Changing a minibinder against an archaeal N-acetyltransferase

The target is a ribosomal-protein-alanine N-acetyltransferase from the TACK group of archaea. Its site combines exposed strand backbone, an aromatic patch, and a helix with both hydrophobic and positively charged side chains.

Target sequence: MTLWGSLINIREAKEDDLTDIFRIEVECFGKHAYPLRLLRMLLILHGDLFLVAEEEGRLIGYVVAAEVKGRGHILSIAVDPPNQRRGVGSRLFEEVMRRLRDRGFRRFKLEVRVDNYAARRFYEKHGFKAVGFIKSYYDDGASALVYEKIEQ

Starting binder: DSDFFFARANKFEVFKQIAAQLGLSDDGVKKLWNYLFGDDDDDDEEDKEFDSYIYAFKKRLEKDKNDR

Predicted complex (target, then binder):
């Protein structure tokens, strides 16, 4: 594997990564990106659940989750546009879910845009169910589905 | 194709979760909002105050987890 393909490493984010994480935010979300100060606060509060994907020294994606009163909330998964559709988001998701489970969480929540059919299909395949709909949830007026997974 | 996705909480929902975790008063909530979303100003003392508070809160959270 390592001799013949790109090696993508998933690791915890560091403060020095914040500028690159913000670049990914702007590339993915434009003016609706989380501001740098919000990303920094999330790193301080949830650092062991704030992960980056790195390839050849370049950050190409991240995930951040929160632990909120018995629930794991996946706040954001983003992959910079040139590296989308390479399985990076899936790997970030799988690792953050593993860390949440290791902490004993069995209830999980996330939001997706209703027009992101690939994400909806992915989460449903992983046992999430749509449990809510929020009209005009995002700054651009798009609506969200709320997904939950409850494991026994 | 199936590998592309975003999960995304609205940034104001994230703000609400942080404010609740920190147990902020109404004034503290307003200050947190201005810190996160306000204009770039040169009030470095307010920024240092919030940074210190967040780090202290993080230490309390880590202590509580280790005491479980």
């Amino acid at each position: 594997m390592t001799l013949w393909g790109s090696l993508i490493n998933i690791r915890e984010a560091k403060e020095d990564d914040l500028t690159d994480i913000f670049r990914i935010e702007v590339e993915c979300f434009g003016k609706h990106a989380y501001p740098l100060r919000l990303l920094r606060m999330l790193l301080i509060l949830h650092g062991d659940l704030f992960l980056v994907a790195e390839e050849e020294g370049r950050l190409i994606g991240y995930v951040v989750a929160a632990e909120v009163k018995g629930r794991g909330h996946i706040l954001s998964i983003a992959v910079d546009p040139p590296n989308q559709r390479r399985g990076v988001g899936s790997r970030l998701f799988e690792e953050v879910m593993r860390r949440l489970r290791d902490r004993g969480f069995r209830r999980f929540k996330l939001e997706v845009r209703v027009d992101n059919y690939a994400a909806r299909r992915f989460y449903e395949k992983h046992g999430f169910k749509a449990v809510g709909f929020i009209k005009s949830y995002y700054d651009d007026g798009a609506s969200a589905l709320v997904y939950e997974k409850i494991e026994q | 194709d199936s590998d592309f996705f975003f999960a995304r909480a609205n940034k104001f929902e994230v703000f609400k979760q942080i404010a609740a975790q920190l147990g902020l008063s109404d004034d503290g909530v307003k200050k947190l909002w201005n810190y996160l979303f306000g204009d770039d100003d040169d009030d470095d003392e307010e920024d240092k105050e919030f940074d210190s508070y967040i780090y202290a809160f993080k230490k309390r959270l880590e202590k509580d987890k280790n005491d479980r």

All structures here are predicted, and every effect on binding is a computed judgment of the modelled interface, not a measurement.

The binder's short strand, A7 to A9, hydrogen bonds to the backbone of target L75 and I77. Its three helices gather around the target helix carrying R37, M41, I44 and L45. Each mutant is compared with the baseline, the best design so far, which is initially the starting binder. Residues not marked as the target's are the binder's.

We begin with F5V/E13K. F5, in the N-terminal loop, grazes target I77 and N116, while E13, in the first helix, grazes target K109 and Y137. Set against the baseline, this mutant is predicted to be an equivalent binder and is not kept. V5 remains marginal. K13 forms a salt bridge with target E111 but also sits near the positive target K109, so attraction and repulsion may cancel.

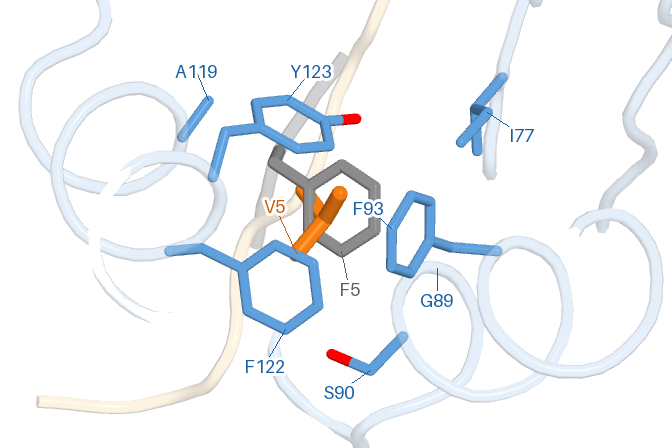
F5V near target I77, F122 and Y123, with the old side chain gray, the new one orange and target residues blue. Here and below, any dashes link polar atoms that lie close in one sampled model; a bond that most other predictions lack is treated as absent in the text.

F5V/L36H repeats the valine and replaces L36, which lies in the second helix against target R37, L38 and M41. The computed verdict is detrimental, and the baseline stays. V5 now reaches target G89, F122 and Y123, while H36 loses target L38. Since F5V was tolerated before, the likelier cause is a polar histidine on a hydrophobic surface, although the valine's shift clouds the comparison.

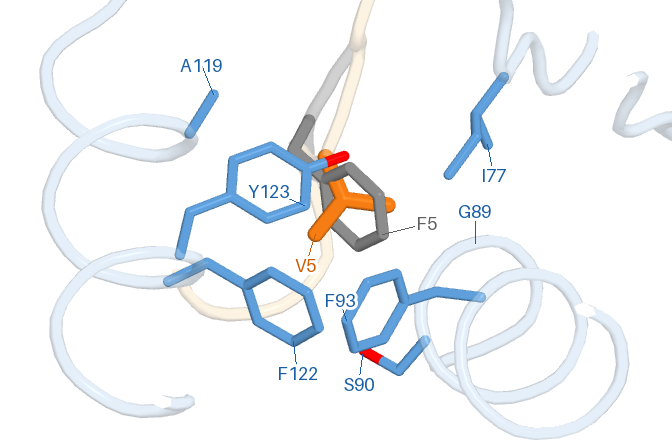
F5V beside target G89, F122 and Y123.

In D1N/K58L, the terminal D1 starts with a salt bridge and a backbone hydrogen bond to target R85, and K58, in the third helix, rests on target I44 and L45. The model suggests that recognition is unaffected. N1 lets go of the target, and L58 adds target M41. Salt bridges from K11 to target D139 and from D51 to target R40 also disappear, so extra hydrophobic contact may merely offset polar losses.

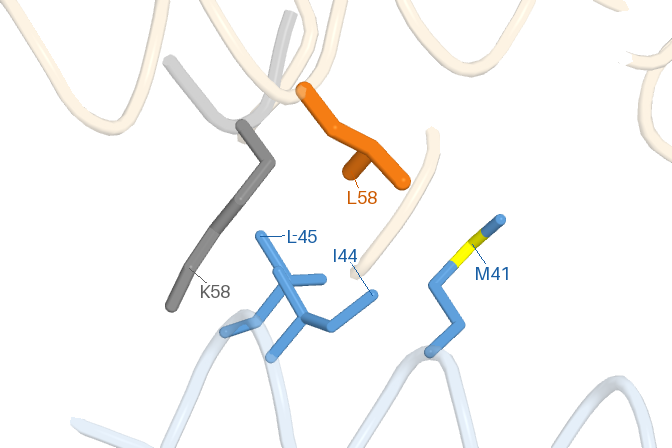
K58L with target M41, I44 and L45, the old binder laid onto the new pose.

A7G/R8I alters the strand. A7 contacts target I77. R8 lies against target F29, Y34 and Y138, forms a salt bridge with target E25, and hydrogen bonds to target H32 and S76. The predicted outcome is no change. G7 makes only glancing contacts, and I8 loses the salt bridge but still covers target F29 and Y34. Filling this aromatic patch may matter more than carrying a charge.

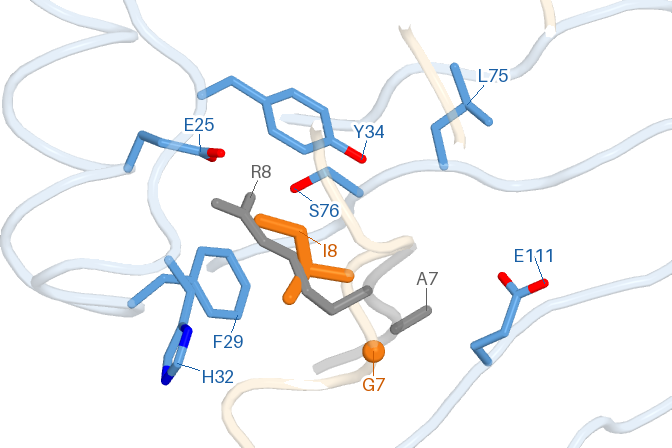
A7G/R8I among target E25, F29, Y34 and S76.

D1E/K65Q lengthens the acid that pairs with target R85 and neutralizes K65, which has no lasting target contact. Here modelled binding holds steady. Neither new residue engages the target, again suggesting that the terminal salt bridge is dispensable.

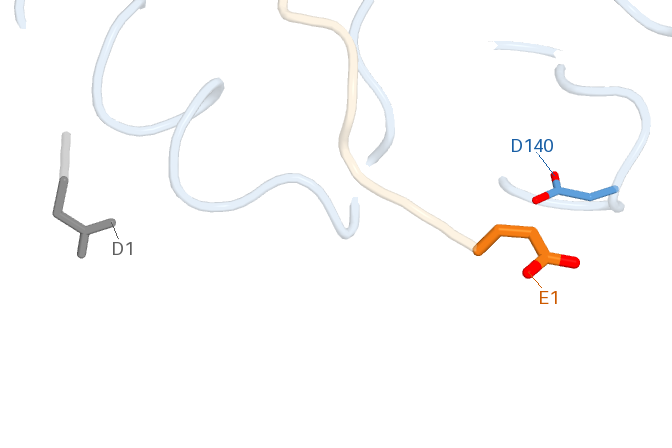
D1E and target D140, the old binder laid onto the new pose.

F5Y/Q21E changes the loosely placed F5 along with Q21, a first-helix residue that hydrogen bonds to target H46. The mutant is expected to bind about as well as the baseline. Y5 meets target F29 and R113, and its backbone bonds to target N116. E21 preserves the bond to target H46, as an acid reasonably can. The added loop contacts bring no evident benefit.

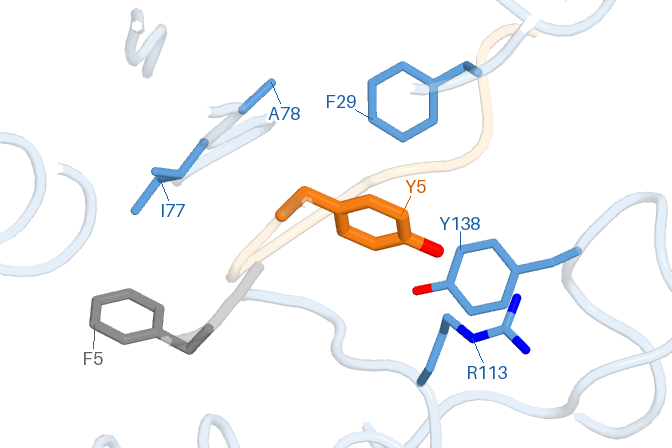
F5Y near target F29 and R113, the old binder laid onto the new pose.

In F4M/F57Y, the loop residue F4 leans on target Q84, and F57, in the third helix, skims target L45. The computed verdict is inconsequential. M4 keeps target Q84 and adds a backbone bond to target V79, while Y57 settles against target L45. Elsewhere K65 approaches target R103, and these like charges could offset any gain.

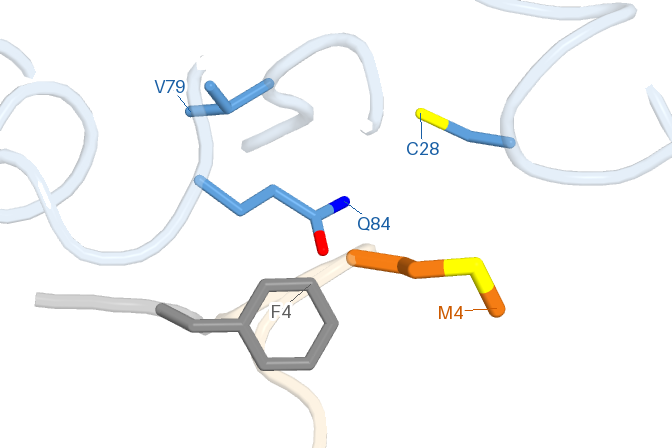
F4M with target V79 and Q84, the old binder laid onto the new pose.

F4Y/I54Y puts tyrosine in place of both F4, beside target Q84, and I54, which covers target M41, I44 and L45 from the third helix. The model suggests no effect on recognition. Y4 keeps its partner. Y54 loses target L45, and Y35 and L36 lose target M41. The larger ring seems to rearrange the helical contacts at no clear net cost.

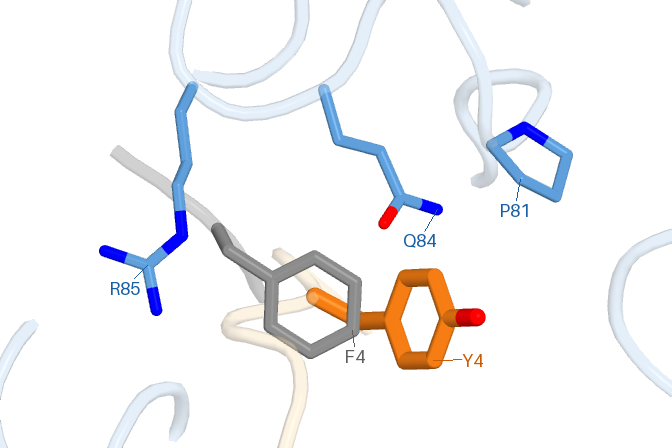
F4Y beside target P81, Q84 and R85.

F5L/Q21S replaces the lightly engaged F5 and shortens Q21, the partner of target H46. Predicted binding is unchanged. L5 lodges against target G89, S90 and F122, F4 moves toward target A118, and S21 makes no lasting contact. The loop appears to have several comparable arrangements, and the bond to target H46 looks optional.

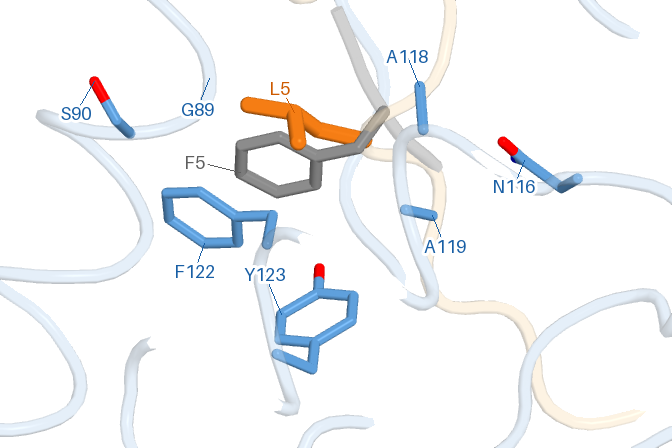
F5L among target G89, S90, F122 and Y123.

With F4Q/Q17W, the outgoing residues are F4, on target Q84, and Q17, which hydrogen bonds to target H73 from the first helix. Here computed binding stays level. Q4 touches target C28 and bonds to target Q84 through its backbone. W17 spreads over target V68, H73 and L75, perhaps an even trade of a hydrogen bond for buried surface. The baseline is still the starting binder.

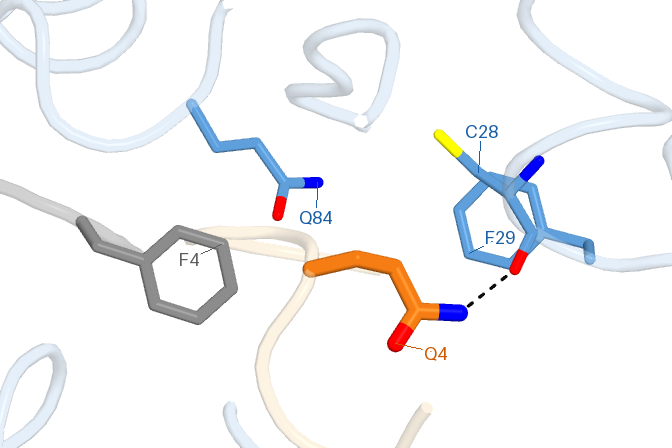
F4Q near target C28 and Q84, the old binder laid onto the new pose.

F5H/A9K combines another replacement of the weakly contacting F5 with a strand change. A9 touches target L75 and makes backbone hydrogen bonds with target Y34 and L75. This mutant is a stronger predicted binder and becomes the baseline. K9 retains those bonds, extends along target H73 and L75, and forms a salt bridge with target E111. H5 meets target F29 and bonds to target N116 through its backbone. Y5 did much the same without benefit, so lysine reaching an acid from an anchored strand is the more plausible explanation, though neither change is tested alone.

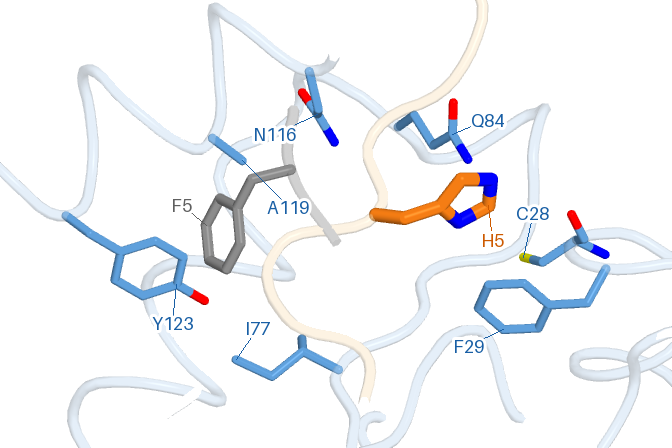
F5H with target C28, F29 and N116.

R8H/I54T, built on that baseline, alters R8 in the target's aromatic patch and I54 over target M41, I44 and L45. The modelled verdict is inconsequential, so it is not kept. H8 stays against target F29 and Y34 and hydrogen bonds to target E25, while T54 keeps the isoleucine's partners. Both smaller side chains apparently still cover enough surface.

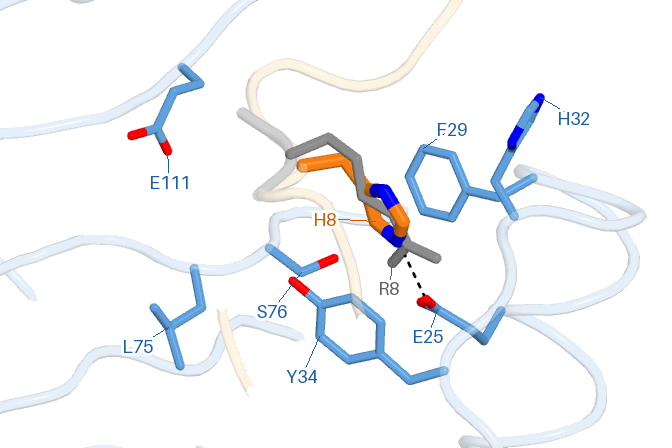
R8H among target E25, F29, H32 and Y34.

D1S/R8G changes D1, which has no lasting contact in this baseline, and removes the side chain that R8 lays between target E25, F29 and Y34. The model suggests that this greatly hinders recognition, and the baseline stays. S1 only brushes target R85 and F122, and G8 only target Y138. Other changes to D1 were tolerated, as were isoleucine and histidine at position 8. Glycine probably empties the aromatic patch and loosens the strand, whose bonds from this position are also lost.

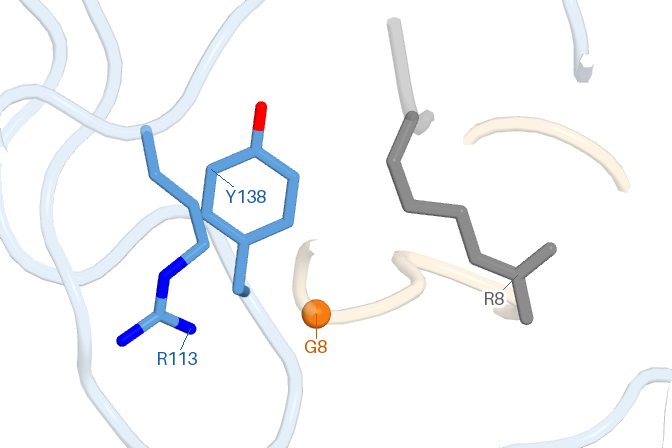
R8G with target R113 and Y138, the old binder laid onto the new pose.

D1R/I54L reverses the charge of the unengaged D1 and reshapes I54, which sits on target M41, I44 and L45. The predicted outcome is no change. R1 finds no partner and L54 keeps the same ones, as suits a conservative swap on a hydrophobic surface.

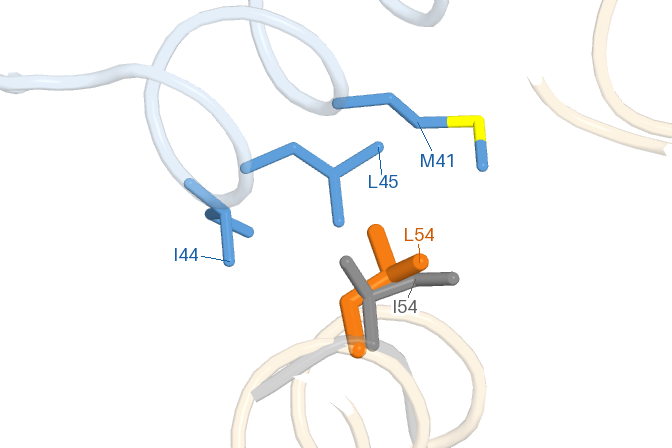
I54L against target M41, I44 and L45.

In F6Y/L32E, the loop residue F6 is nestled among target I77, G89, F122 and Y123, and L32, in the second helix, contacts target M41. Here modelled binding falls sharply, and the mutant is dropped. Y6 keeps only fleeting contacts, E32 leaves the target, and Y35 loses target R37 and M41. The added hydroxyl may not fit the pocket, and glutamate is a poor partner for methionine. Either or both could be responsible.

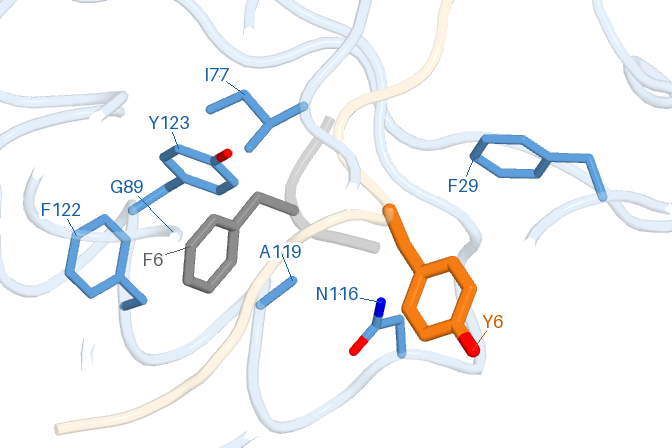
F6Y near target I77, G89, F122 and Y123.

I18A/K58F changes I18, which reaches target M41 and L45 from the first helix, and K58, which touches target L45 and now bonds to the backbone of target I44. The mutant is a weaker predicted binder and is set aside. A18 keeps only target M41, and F58 meets target M41 and I44, so both lose target L45. Leucine at position 58 was tolerated on the earlier baseline, which hints that shrinking I18 matters, but the bulky ring may contribute too.

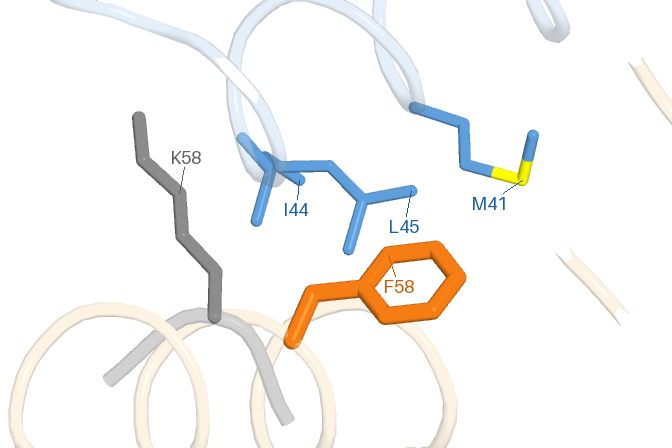
K58F with target M41, I44 and L45, the old binder laid onto the new pose.

S2G/D3R alters the N-terminal loop, where S2 grazes target Q84 and D3 has no lasting contact. The computed verdict is beneficial, and this mutant becomes the baseline. G2 does not engage the target and R3 only brushes target Q84, so the contacts do not explain the gain.

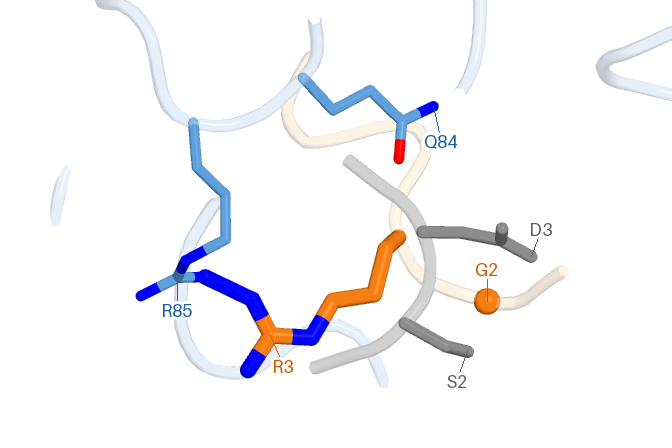
S2G/D3R near target Q84 and R85.

The best design overall therefore carries S2G/D3R/F5H/A9K. It has a confidently modelled interface and is predicted to bind better than the starting binder.

Final binder: DGRFHFARKNKFEVFKQIAAQLGLSDDGVKKLWNYLFGDDDDDDEEDKEFDSYIYAFKKRLEKDKNDR

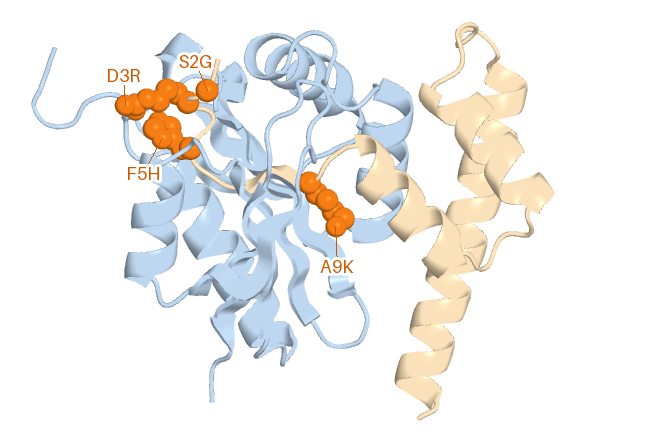
The final complex, with the target pale blue, the binder pale orange and side chains that differ from the start as orange spheres.

The predictions favor a binder whose strand pairs with target L75 and I77. Position 8 needs a side chain covering target F29 and Y34: arginine, histidine and isoleucine serve, while glycine is best avoided. Lysine at position 9, reaching target E111, belongs to the favored design, as do glycine and arginine at positions 2 and 3, for less clear reasons.

They also favor keeping phenylalanine at position 6, by target F122 and Y123, and sizeable aliphatic residues at 18, 32 and 36, around target L38, M41 and L45. Polar or smaller replacements there, and phenylalanine at 58, appear in mutants with weaker predicted binding, though always with a second change. Positions 1, 4, 5, 21 and 54 look permissive, and extra contacts at such positions do not by themselves promise a better modelled interface.